# Designing a nanobody against a glutaredoxin-like protein

The target is glutaredoxin-like protein C5orf63 homolog isoform X1, from Gigantopelta aegis.

Target sequence: MGLFKCIMVTAVSVRVITRRVRIISRLFCHKSSNSTRRLPTVTLYTKHPCSLCDDAKHQLKPFSNRFHLEEVDITDPENKHWFEKYCYDIPVFHFEGKFLMKHKVNLQDFESALTKFETLSEQLNG

Starting nanobody, numbered sequentially along the chain: QVQLVETGGGLVQPGGSLRLSCTASGFAFINYLTTWYRQAPGKQRELVAVISPGDGRTNYTDSVRGRFTISRDNTKNMVYLQMNSLKPEDTAVYYCNVFLNDSWGQGTQVTVSS

Here is the predicted structure of the unmutated complex.
Amino acid sequence: MGLFKCIMVTAVSVRVITRRVRIISRLFCHKSSNSTRRLPTVTLYTKHPCSLCDDAKHQLKPFSNRFHLEEVDITDPENKHWFEKYCYDIPVFHFEGKFLMKHKVNLQDFESALTKFETLSEQLNG
Amino acid sequence: QVQLVETGGGLVQPGGSLRLSCTASGFAFINYLTTWYRQAPGKQRELVAVISPGDGRTNYTDSVRGRFTISRDNTKNMVYLQMNSLKPEDTAVYYCNVFLNDSWGQGTQVTVSS
């Protein structure tokens, strides 16, 4: 009954060698979806330390497999433009470049943005 | 508030070509996921093409892949849709937008008819 489970075989267990050979091919097919799976980029404008920014990241953790997080430290000298724009507003989140939310996470707005991006991606791949 | 203006539509015979242009006020396209949509009479608005912020990676729906090309001119702050090998089923009003923006321009009419 373990024939449908993804089990990577090494020389770990001798008693199940024949079952491991039958499973390997299905696991490799599952990994080759890179042409269809661009995750949206979410940009967090932040600084260190920033307890509100840390709290905001924690609230988004349930969604962490559905987006790519990019952090921009607004106190870095190369980010002076962002410091001037957002120093009183952090944490600030952009979704694919567009401002989404500031100060506090709005989970409804965040999941709505994820769902819209995922729907768009399906239309492009299907 | 973002305002978008689409131009370049017209009447063309099957197999012909058109180039649509998108301009916008108040932002630079390089920073946004930019989209083209179209809406034929009696149908829902459908996605056609996208161009990613920054690196400009493009993608298309299957119905236009290989015939349409989305591009961006960062110097002029414009986005284009080059449409080749046009078919009657491409007849629609075409709209550009940026992702998550809820306001739409007037669009530009493309009519493919013999």

Nothing here is measured: every structure and every change in binding is a computed prediction.

## p.Arg57Gly

In the starting nanobody, Arg57 of CDR2 lies near the target's Arg38. What happens if glycine replaces it?

Predicted affinity rises. Gly57 makes no lasting contact with the target, so the gain probably comes from relieving repulsion between positive charges. This variant becomes the parent, the best design so far and the base for further mutations.

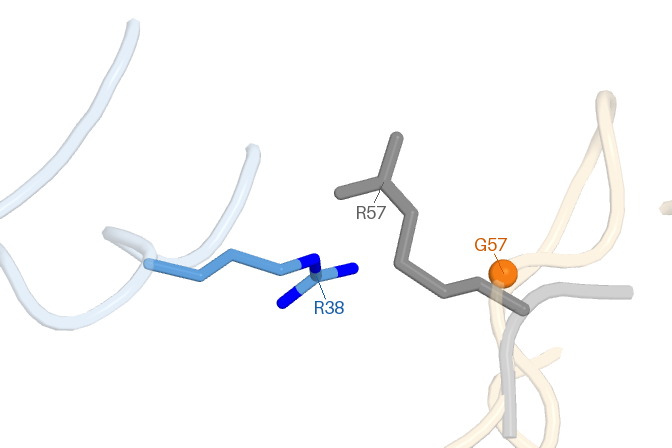
The p.Arg57Gly site beside target Arg38, with the old side chain in gray, the new residue in orange and target residues in blue. Each close-up shows one of several predicted models, with close polar atoms joined by dashes; a bond that most other predictions lack is treated as absent in the text.

## p.Phe99Trp

The binder's Phe99, in CDR3, rests against target Phe95, Lys116, Phe117 and Leu120. How does a larger aromatic group fare here?

The mutation is computed to be highly unfavorable, and the parent stays. No reliable binding pose emerges. Tryptophan's double ring may be too bulky for the space among these side chains.

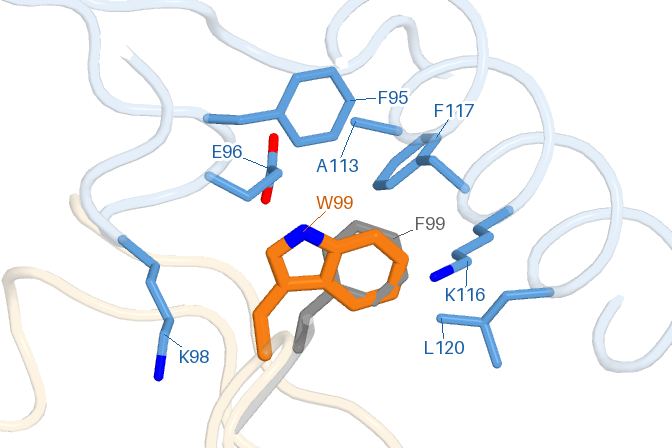
The p.Phe99Trp site with target Phe95, Lys116, Phe117 and Leu120.

## p.Phe99His

Histidine offers a smaller, more polar ring. Can it take over Phe99's contacts with that same target patch?

This variant comes out far behind in the prediction and is dropped. Its placement on the target is uncertain, but a plausible cost is burying polar ring nitrogens in largely nonpolar surroundings.

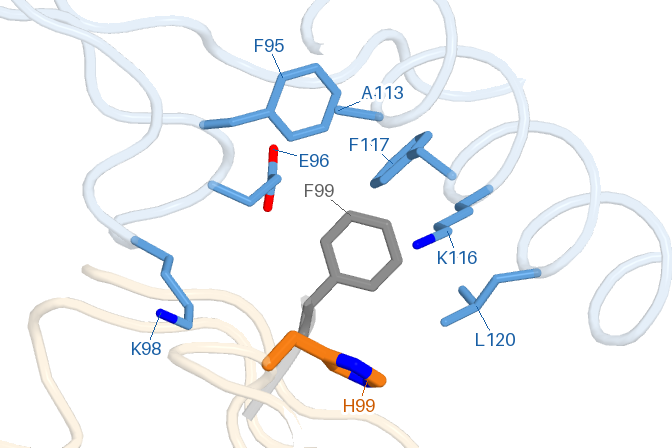
The p.Phe99His variant laid onto the parent's pose, near target Phe95, Phe117 and Leu120.

## p.Phe99Ile

Isoleucine is hydrophobic but has no ring. Is that enough where Phe99 meets the target's Phe95 and Phe117?

Predicted affinity falls steeply, so Phe99 stays. Again the complex cannot be modelled with confidence. Shape seems to matter as well as hydrophobicity, since a short, branched side chain lacks the reach and flat face of phenylalanine.

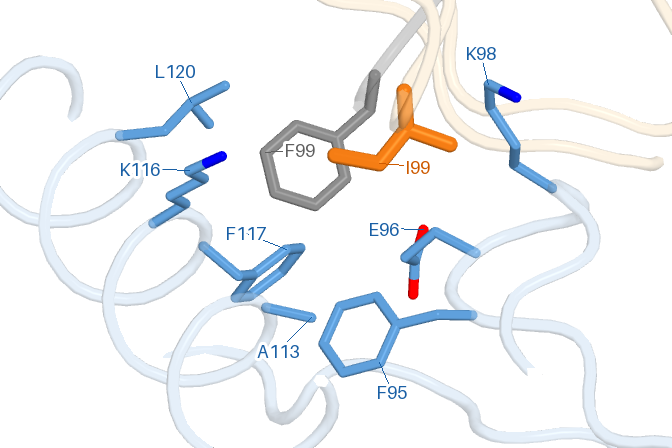
The p.Phe99Ile variant laid onto the parent's pose, near target Phe95, Phe117 and Leu120.

## p.Leu100Gln

Next along CDR3, the binder's Leu100 touches target Phe95, Lys98, Ala113 and Lys116. What does a polar glutamine do there?

The result is a much poorer predicted binder, which is set aside. Gln100 retains only Ala113, and binder Asn101 loses its contact with target Lys98. Glutamine appears to give up packing without gaining a hydrogen bond in return.

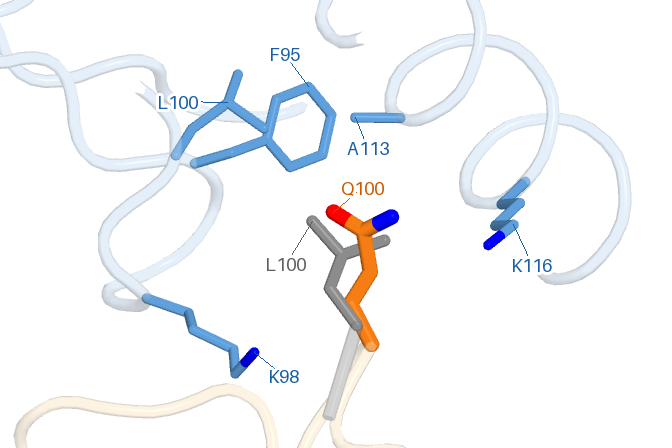
The p.Leu100Gln site with target Phe95, Lys98, Ala113 and Lys116.

## p.Tyr32Phe and p.Leu33Gly

In CDR1, Tyr32 lies against target Gly97 and Lys98. Leu33 touches target Glu96 and Phe117, and its backbone hydrogen-bonds to that of Glu96. What follows from removing both the tyrosine's hydroxyl and the leucine's side chain?

The pair is predicted to be severely damaging and is not kept. No dependable pose is found. Lost leucine packing and a floppier loop could explain this, though the two mutations cannot be judged separately.

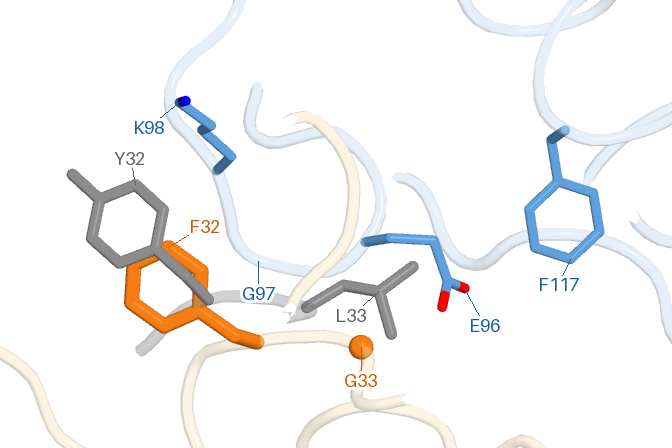
The p.Tyr32Phe and p.Leu33Gly sites with target Glu96, Gly97, Lys98 and Phe117.

## p.Leu33Val

Valine is one carbon smaller than leucine. Can it stand in for Leu33 against the target's Glu96 and Phe117?

Predicted affinity falls sharply, and the parent is retained. The modelled complex is unreliable, so the cause is uncertain. Valine branches right beside the backbone and may be too short to reach Phe117.

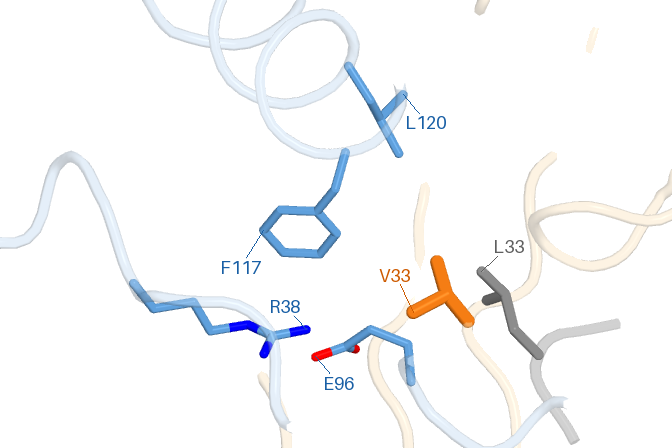
The p.Leu33Val site with target Arg38, Glu96, Phe117 and Leu120.

## p.Tyr32Leu

With Leu33 left in place, does Tyr32 need an aromatic ring to sit against target Gly97 and Lys98?

The leucine variant comes out ahead in the prediction and becomes the parent. Leu32 touches the same target residues, so the ring seems dispensable. Meanwhile, binder Leu33 loses its backbone hydrogen bond to target Glu96, and binder Leu100 loses contact with target Lys98. The contacts do not explain the gain.

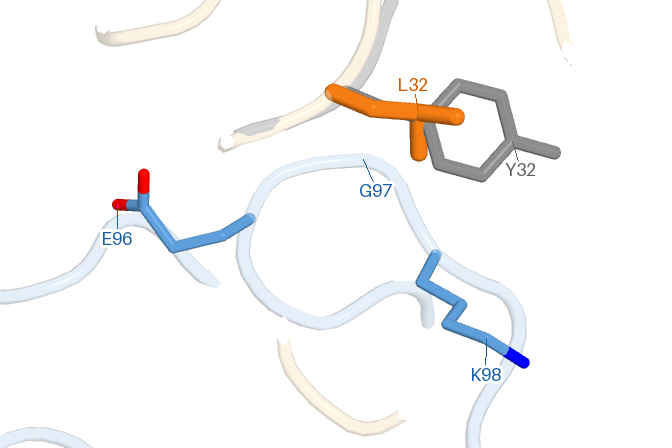
The p.Tyr32Leu site with target Glu96, Gly97 and Lys98.

## p.Ser52Asp and p.Asn59Phe

In CDR2, Ser52 hydrogen-bonds to target Arg38, while Asn59 rests on target Leu124. What if the arginine is offered an acid and the leucine an aromatic ring?

Together they are computed to be strongly unfavorable, and neither is kept. Yet Asp52 forms a salt bridge with Arg38, and Phe59 touches Leu124. Binder Leu33 and Thr35 also reach target Leu120, and a backbone hydrogen bond links binder Leu100 to target Lys98. These contacts account for neither the loss nor which mutation causes it.

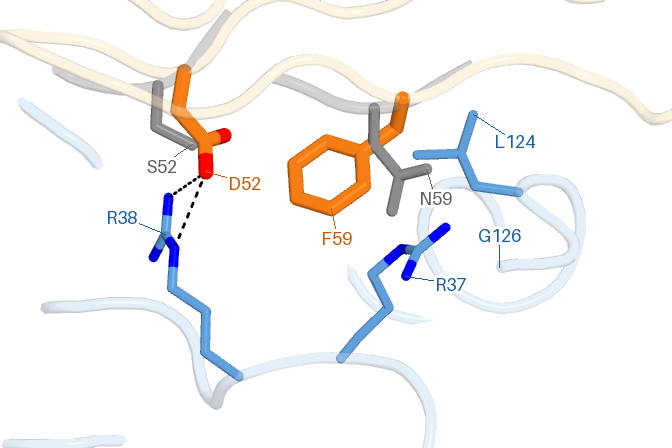
The p.Ser52Asp and p.Asn59Phe sites with target Arg37, Arg38, Leu124 and Gly126.

## p.Asn59Thr

How does threonine, another small polar residue, compare with Asn59 against the target's Leu124?

It falls far behind in the prediction, leaving Asn59 in place. Thr59 still touches Leu124, while binder Leu33 gains target Leu120 and framework Leu47 loses target Gln123. That suggests a small shift in seating, but gives no clear reason for so large a loss.

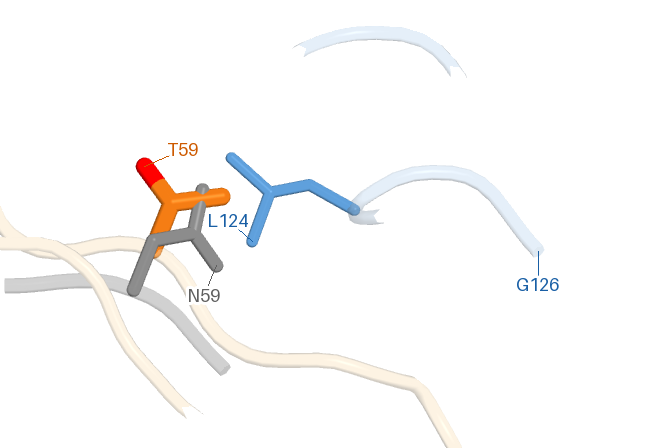
The p.Asn59Thr site with target Leu124 and Gly126.

## p.Leu100Trp and p.Asn101Asp

The parent's Leu100 contacts target Phe95, Ala113 and Lys116, and its Asn101 touches target Lys98. How does CDR3 respond to a large ring and a negative charge?

Predicted affinity drops heavily, and the parent stands. Trp100 keeps leucine's partners and adds Lys98, but Asp101 only grazes that lysine. Binder Leu47 loses target Gln123, and binder Val50 loses target Leu120. The pair may tilt the nanobody away from the target's helical surface, though neither mutation can be singled out.

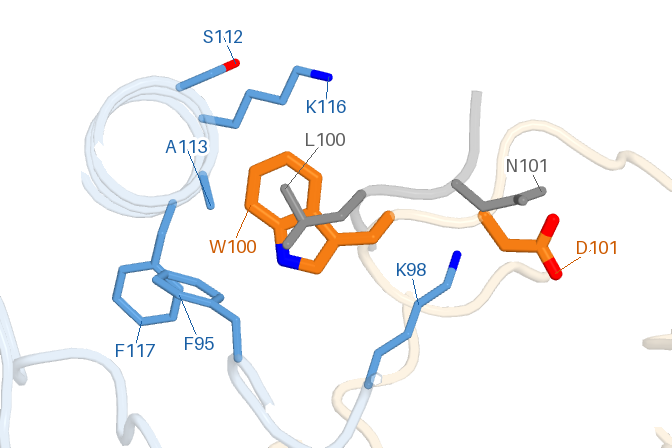
The p.Leu100Trp and p.Asn101Asp sites with target Phe95, Lys98, Ala113 and Lys116.

## p.Thr34Ile and p.Val50Trp

Thr34 in CDR1 has no persistent target contact, whereas Val50 in CDR2 meets the target's helical Leu120 and Leu124. What comes of making both larger and more hydrophobic?

The combination is predicted to be advantageous and becomes the parent. Trp50 spreads across target Phe117, Leu120, Ser121 and Leu124, although binder Leu47 loses target Gln123. Ile34 stays out of the interface. Wider coverage of the helix is the likeliest explanation, but Ile34 could contribute by shaping the nanobody itself.

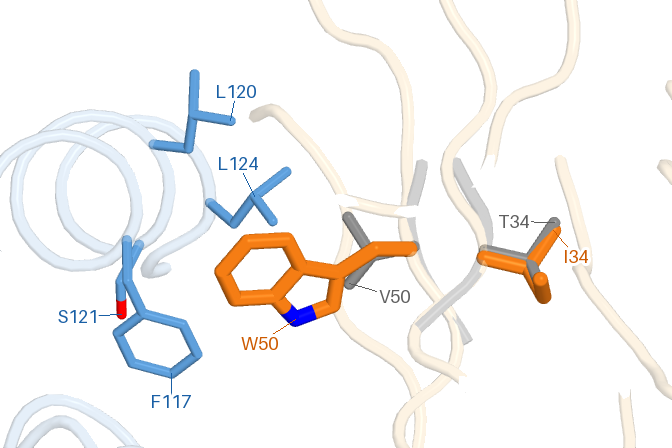
The p.Thr34Ile and p.Val50Trp mutations, with target Phe117, Leu120, Ser121 and Leu124.

## p.Asn59Val and p.Phe99Ile

Binder Asn59 still touches target Leu124, and Phe99 still meets target Phe95, Lys116, Phe117 and Leu120. How do two branched hydrophobic replacements fare in this parent?

They make a far poorer predicted binder and are discarded. Val59 keeps Leu124, but Ile99 holds only Phe117. Binder Leu33 regains its backbone bond to target Glu96, and binder Thr61 and Leu100 pick up target Leu124 and Lys116, respectively. Since p.Phe99Ile alone was predicted to be very damaging earlier, it may suffice to explain the loss; valine's share is unknown.

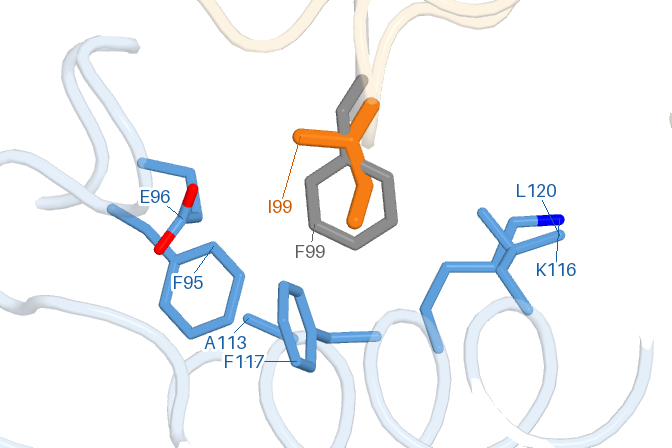
The p.Phe99Ile site in the double variant, with target Phe95, Lys116, Phe117 and Leu120.

## p.Phe99Met

Methionine is long, flexible and unbranched. Can it fill Phe99's place among target Phe95, Lys116, Phe117 and Leu120?

Predicted affinity falls, though less drastically than with the other replacements here, and Phe99 is retained. Met99 reaches all the same partners. Its length probably preserves the packing, while a rigid phenyl ring fits the neighboring target rings better.

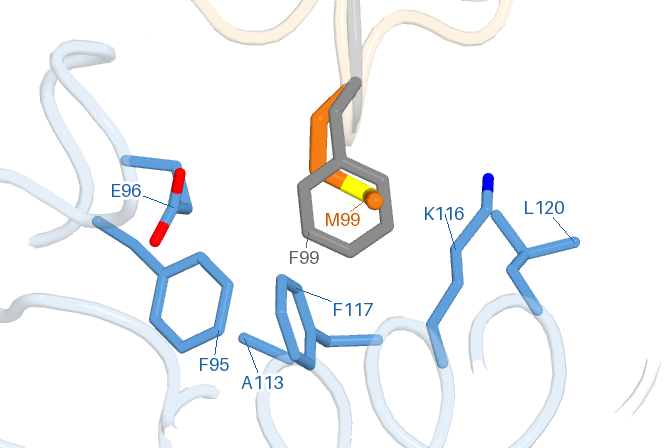
The p.Phe99Met site with target Phe95, Lys116, Phe117 and Leu120.

## p.Ser52Met

The binder's Ser52 hydrogen-bonds to Arg38 in a target loop. What is the effect of a long, nonpolar methionine instead?

The change is computed to be unfavorable and is not adopted. Met52 touches target Phe117 but gives up the hydrogen bond. The new packing apparently does not repay the loss of a small, well-placed polar group.

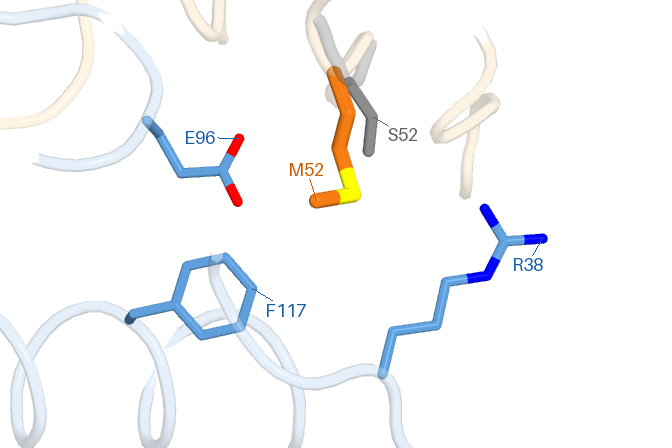
The p.Ser52Met site with target Arg38, Glu96 and Phe117.

## p.Leu33Arg

Binder Leu33 lies against target Phe117 and the acidic Glu96. How does a positive charge do in this spot?

The variant trails far behind in the prediction, so leucine stays. Arg33 keeps both contacts and forms a salt bridge with Glu96, but it also approaches target Arg38. That repulsion, together with the cost of partly burying a charge, may outweigh the bridge.

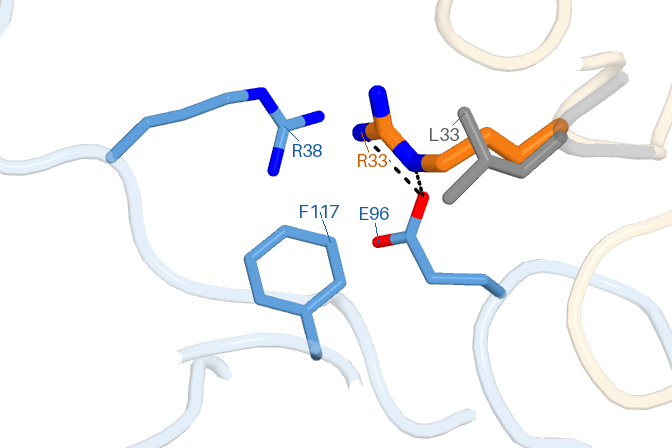
The p.Leu33Arg site with target Arg38, Glu96 and Phe117.

## p.Leu33Asp

What about the opposite charge, with aspartate taking Leu33's place beside target Glu96 and Phe117?

This mutation is predicted to be very damaging and is also dropped. No trustworthy pose results. Aspartate could repel Glu96 and offers Phe117 little nonpolar surface. Taken together, the variants at this position suggest a need for both leucine's shape and its neutrality.

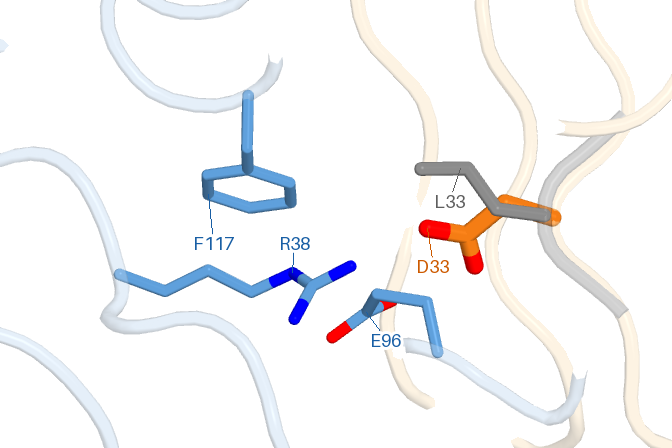
The p.Leu33Asp variant laid onto the parent's pose, near target Arg38, Glu96 and Phe117.

## p.Leu100Asn

In the current parent, binder Leu100 touches target Phe95 and Ala113. What happens with asparagine, which is similar in shape but polar?

It is predicted to be tolerated, with affinity essentially unchanged, and the parent is kept. Asn100 hydrogen-bonds to target Lys116, while binder Asn59 and Val98 gain contacts with target Gly126 and Lys98, respectively. The bond may offset the lost packing. Glutamine made no such bond, although it was tried in a different parent.

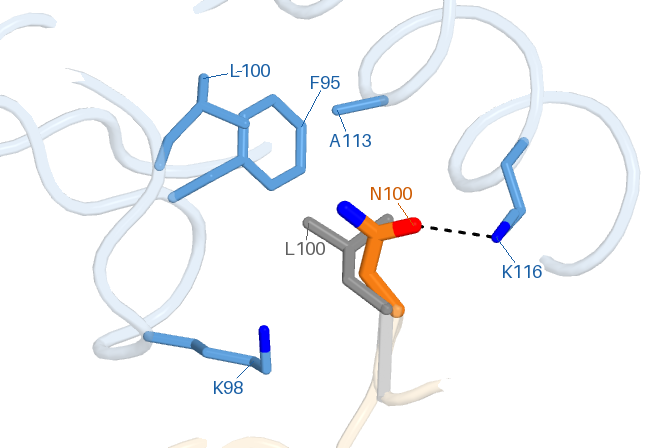
The p.Leu100Asn site with target Phe95, Lys98, Ala113 and Lys116.

## p.Trp50Asn

Binder Trp50 covers target Phe117, Leu120, Ser121 and Leu124. Can a small amide serve on this stretch of helix?

Predicted affinity falls, and Trp50 stays. Asn50 touches only Leu124; binder Leu47 regains target Gln123, but binder Leu33 loses target Glu96. Because Ile34 is present in both designs, this comparison supports a contribution from the tryptophan itself, probably through broad hydrophobic packing.

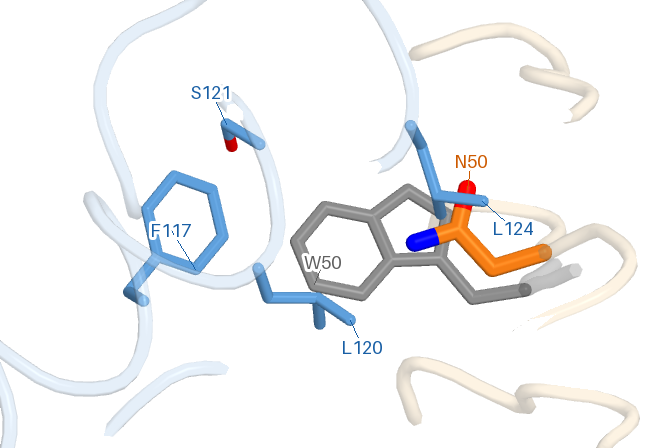
The p.Trp50Asn site with target Phe117, Leu120, Ser121 and Leu124.

## The best design and what the target wants

The best design carries p.Tyr32Leu, p.Thr34Ile, p.Val50Trp and p.Arg57Gly. It is a far better predicted binder than the starting nanobody, and its interface is modelled with confidence.

Final sequence: QVQLVETGGGLVQPGGSLRLSCTASGFAFINLLITWYRQAPGKQRELVAWISPGDGGTNYTDSVRGRFTISRDNTKNMVYLQMNSLKPEDTAVYYCNVFLNDSWGQGTQVTVSS

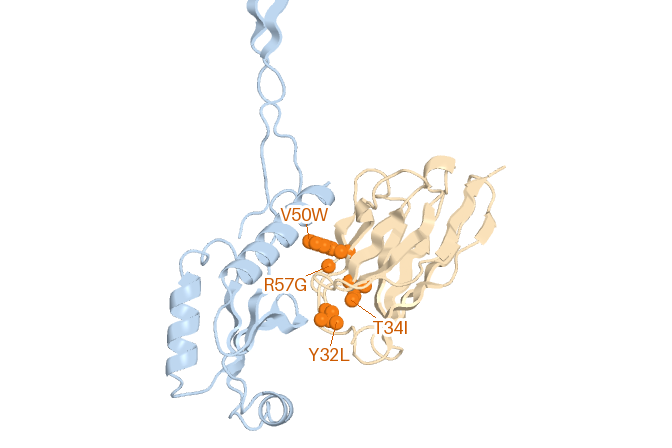
The final complex, with the target in pale blue, the binder in pale orange and the side chains that differ from the start as orange spheres.

The predictions favor hydrophobic coverage of the target's helical Phe117, Leu120 and Leu124 and of Phe95 on a strand. On the binder, they favor phenylalanine at 99, leucine at 33 and a broad tryptophan at 50. Framework Leu47 adds packing on the helix, and framework Arg65 hydrogen-bonds to the backbone of target Leu124, though neither was varied.

Around this core, the predictions favor leucine over tyrosine at binder position 32, against target Gly97 and Lys98, and asparagine at 59, beside target Leu124. Near target Arg38, they favor a hydrogen-bonding serine at 52 and glycine over arginine at 57. Binder position 100 accepts either leucine for packing or asparagine for a hydrogen bond to target Lys116.

They disfavor positive charge near target Arg38 and, on the binder, glutamine at 100, a shorter or charged residue at 33, and every tested replacement for Phe99. A new salt bridge or extra contact is not enough by itself, since several variants gain one and still lose predicted affinity.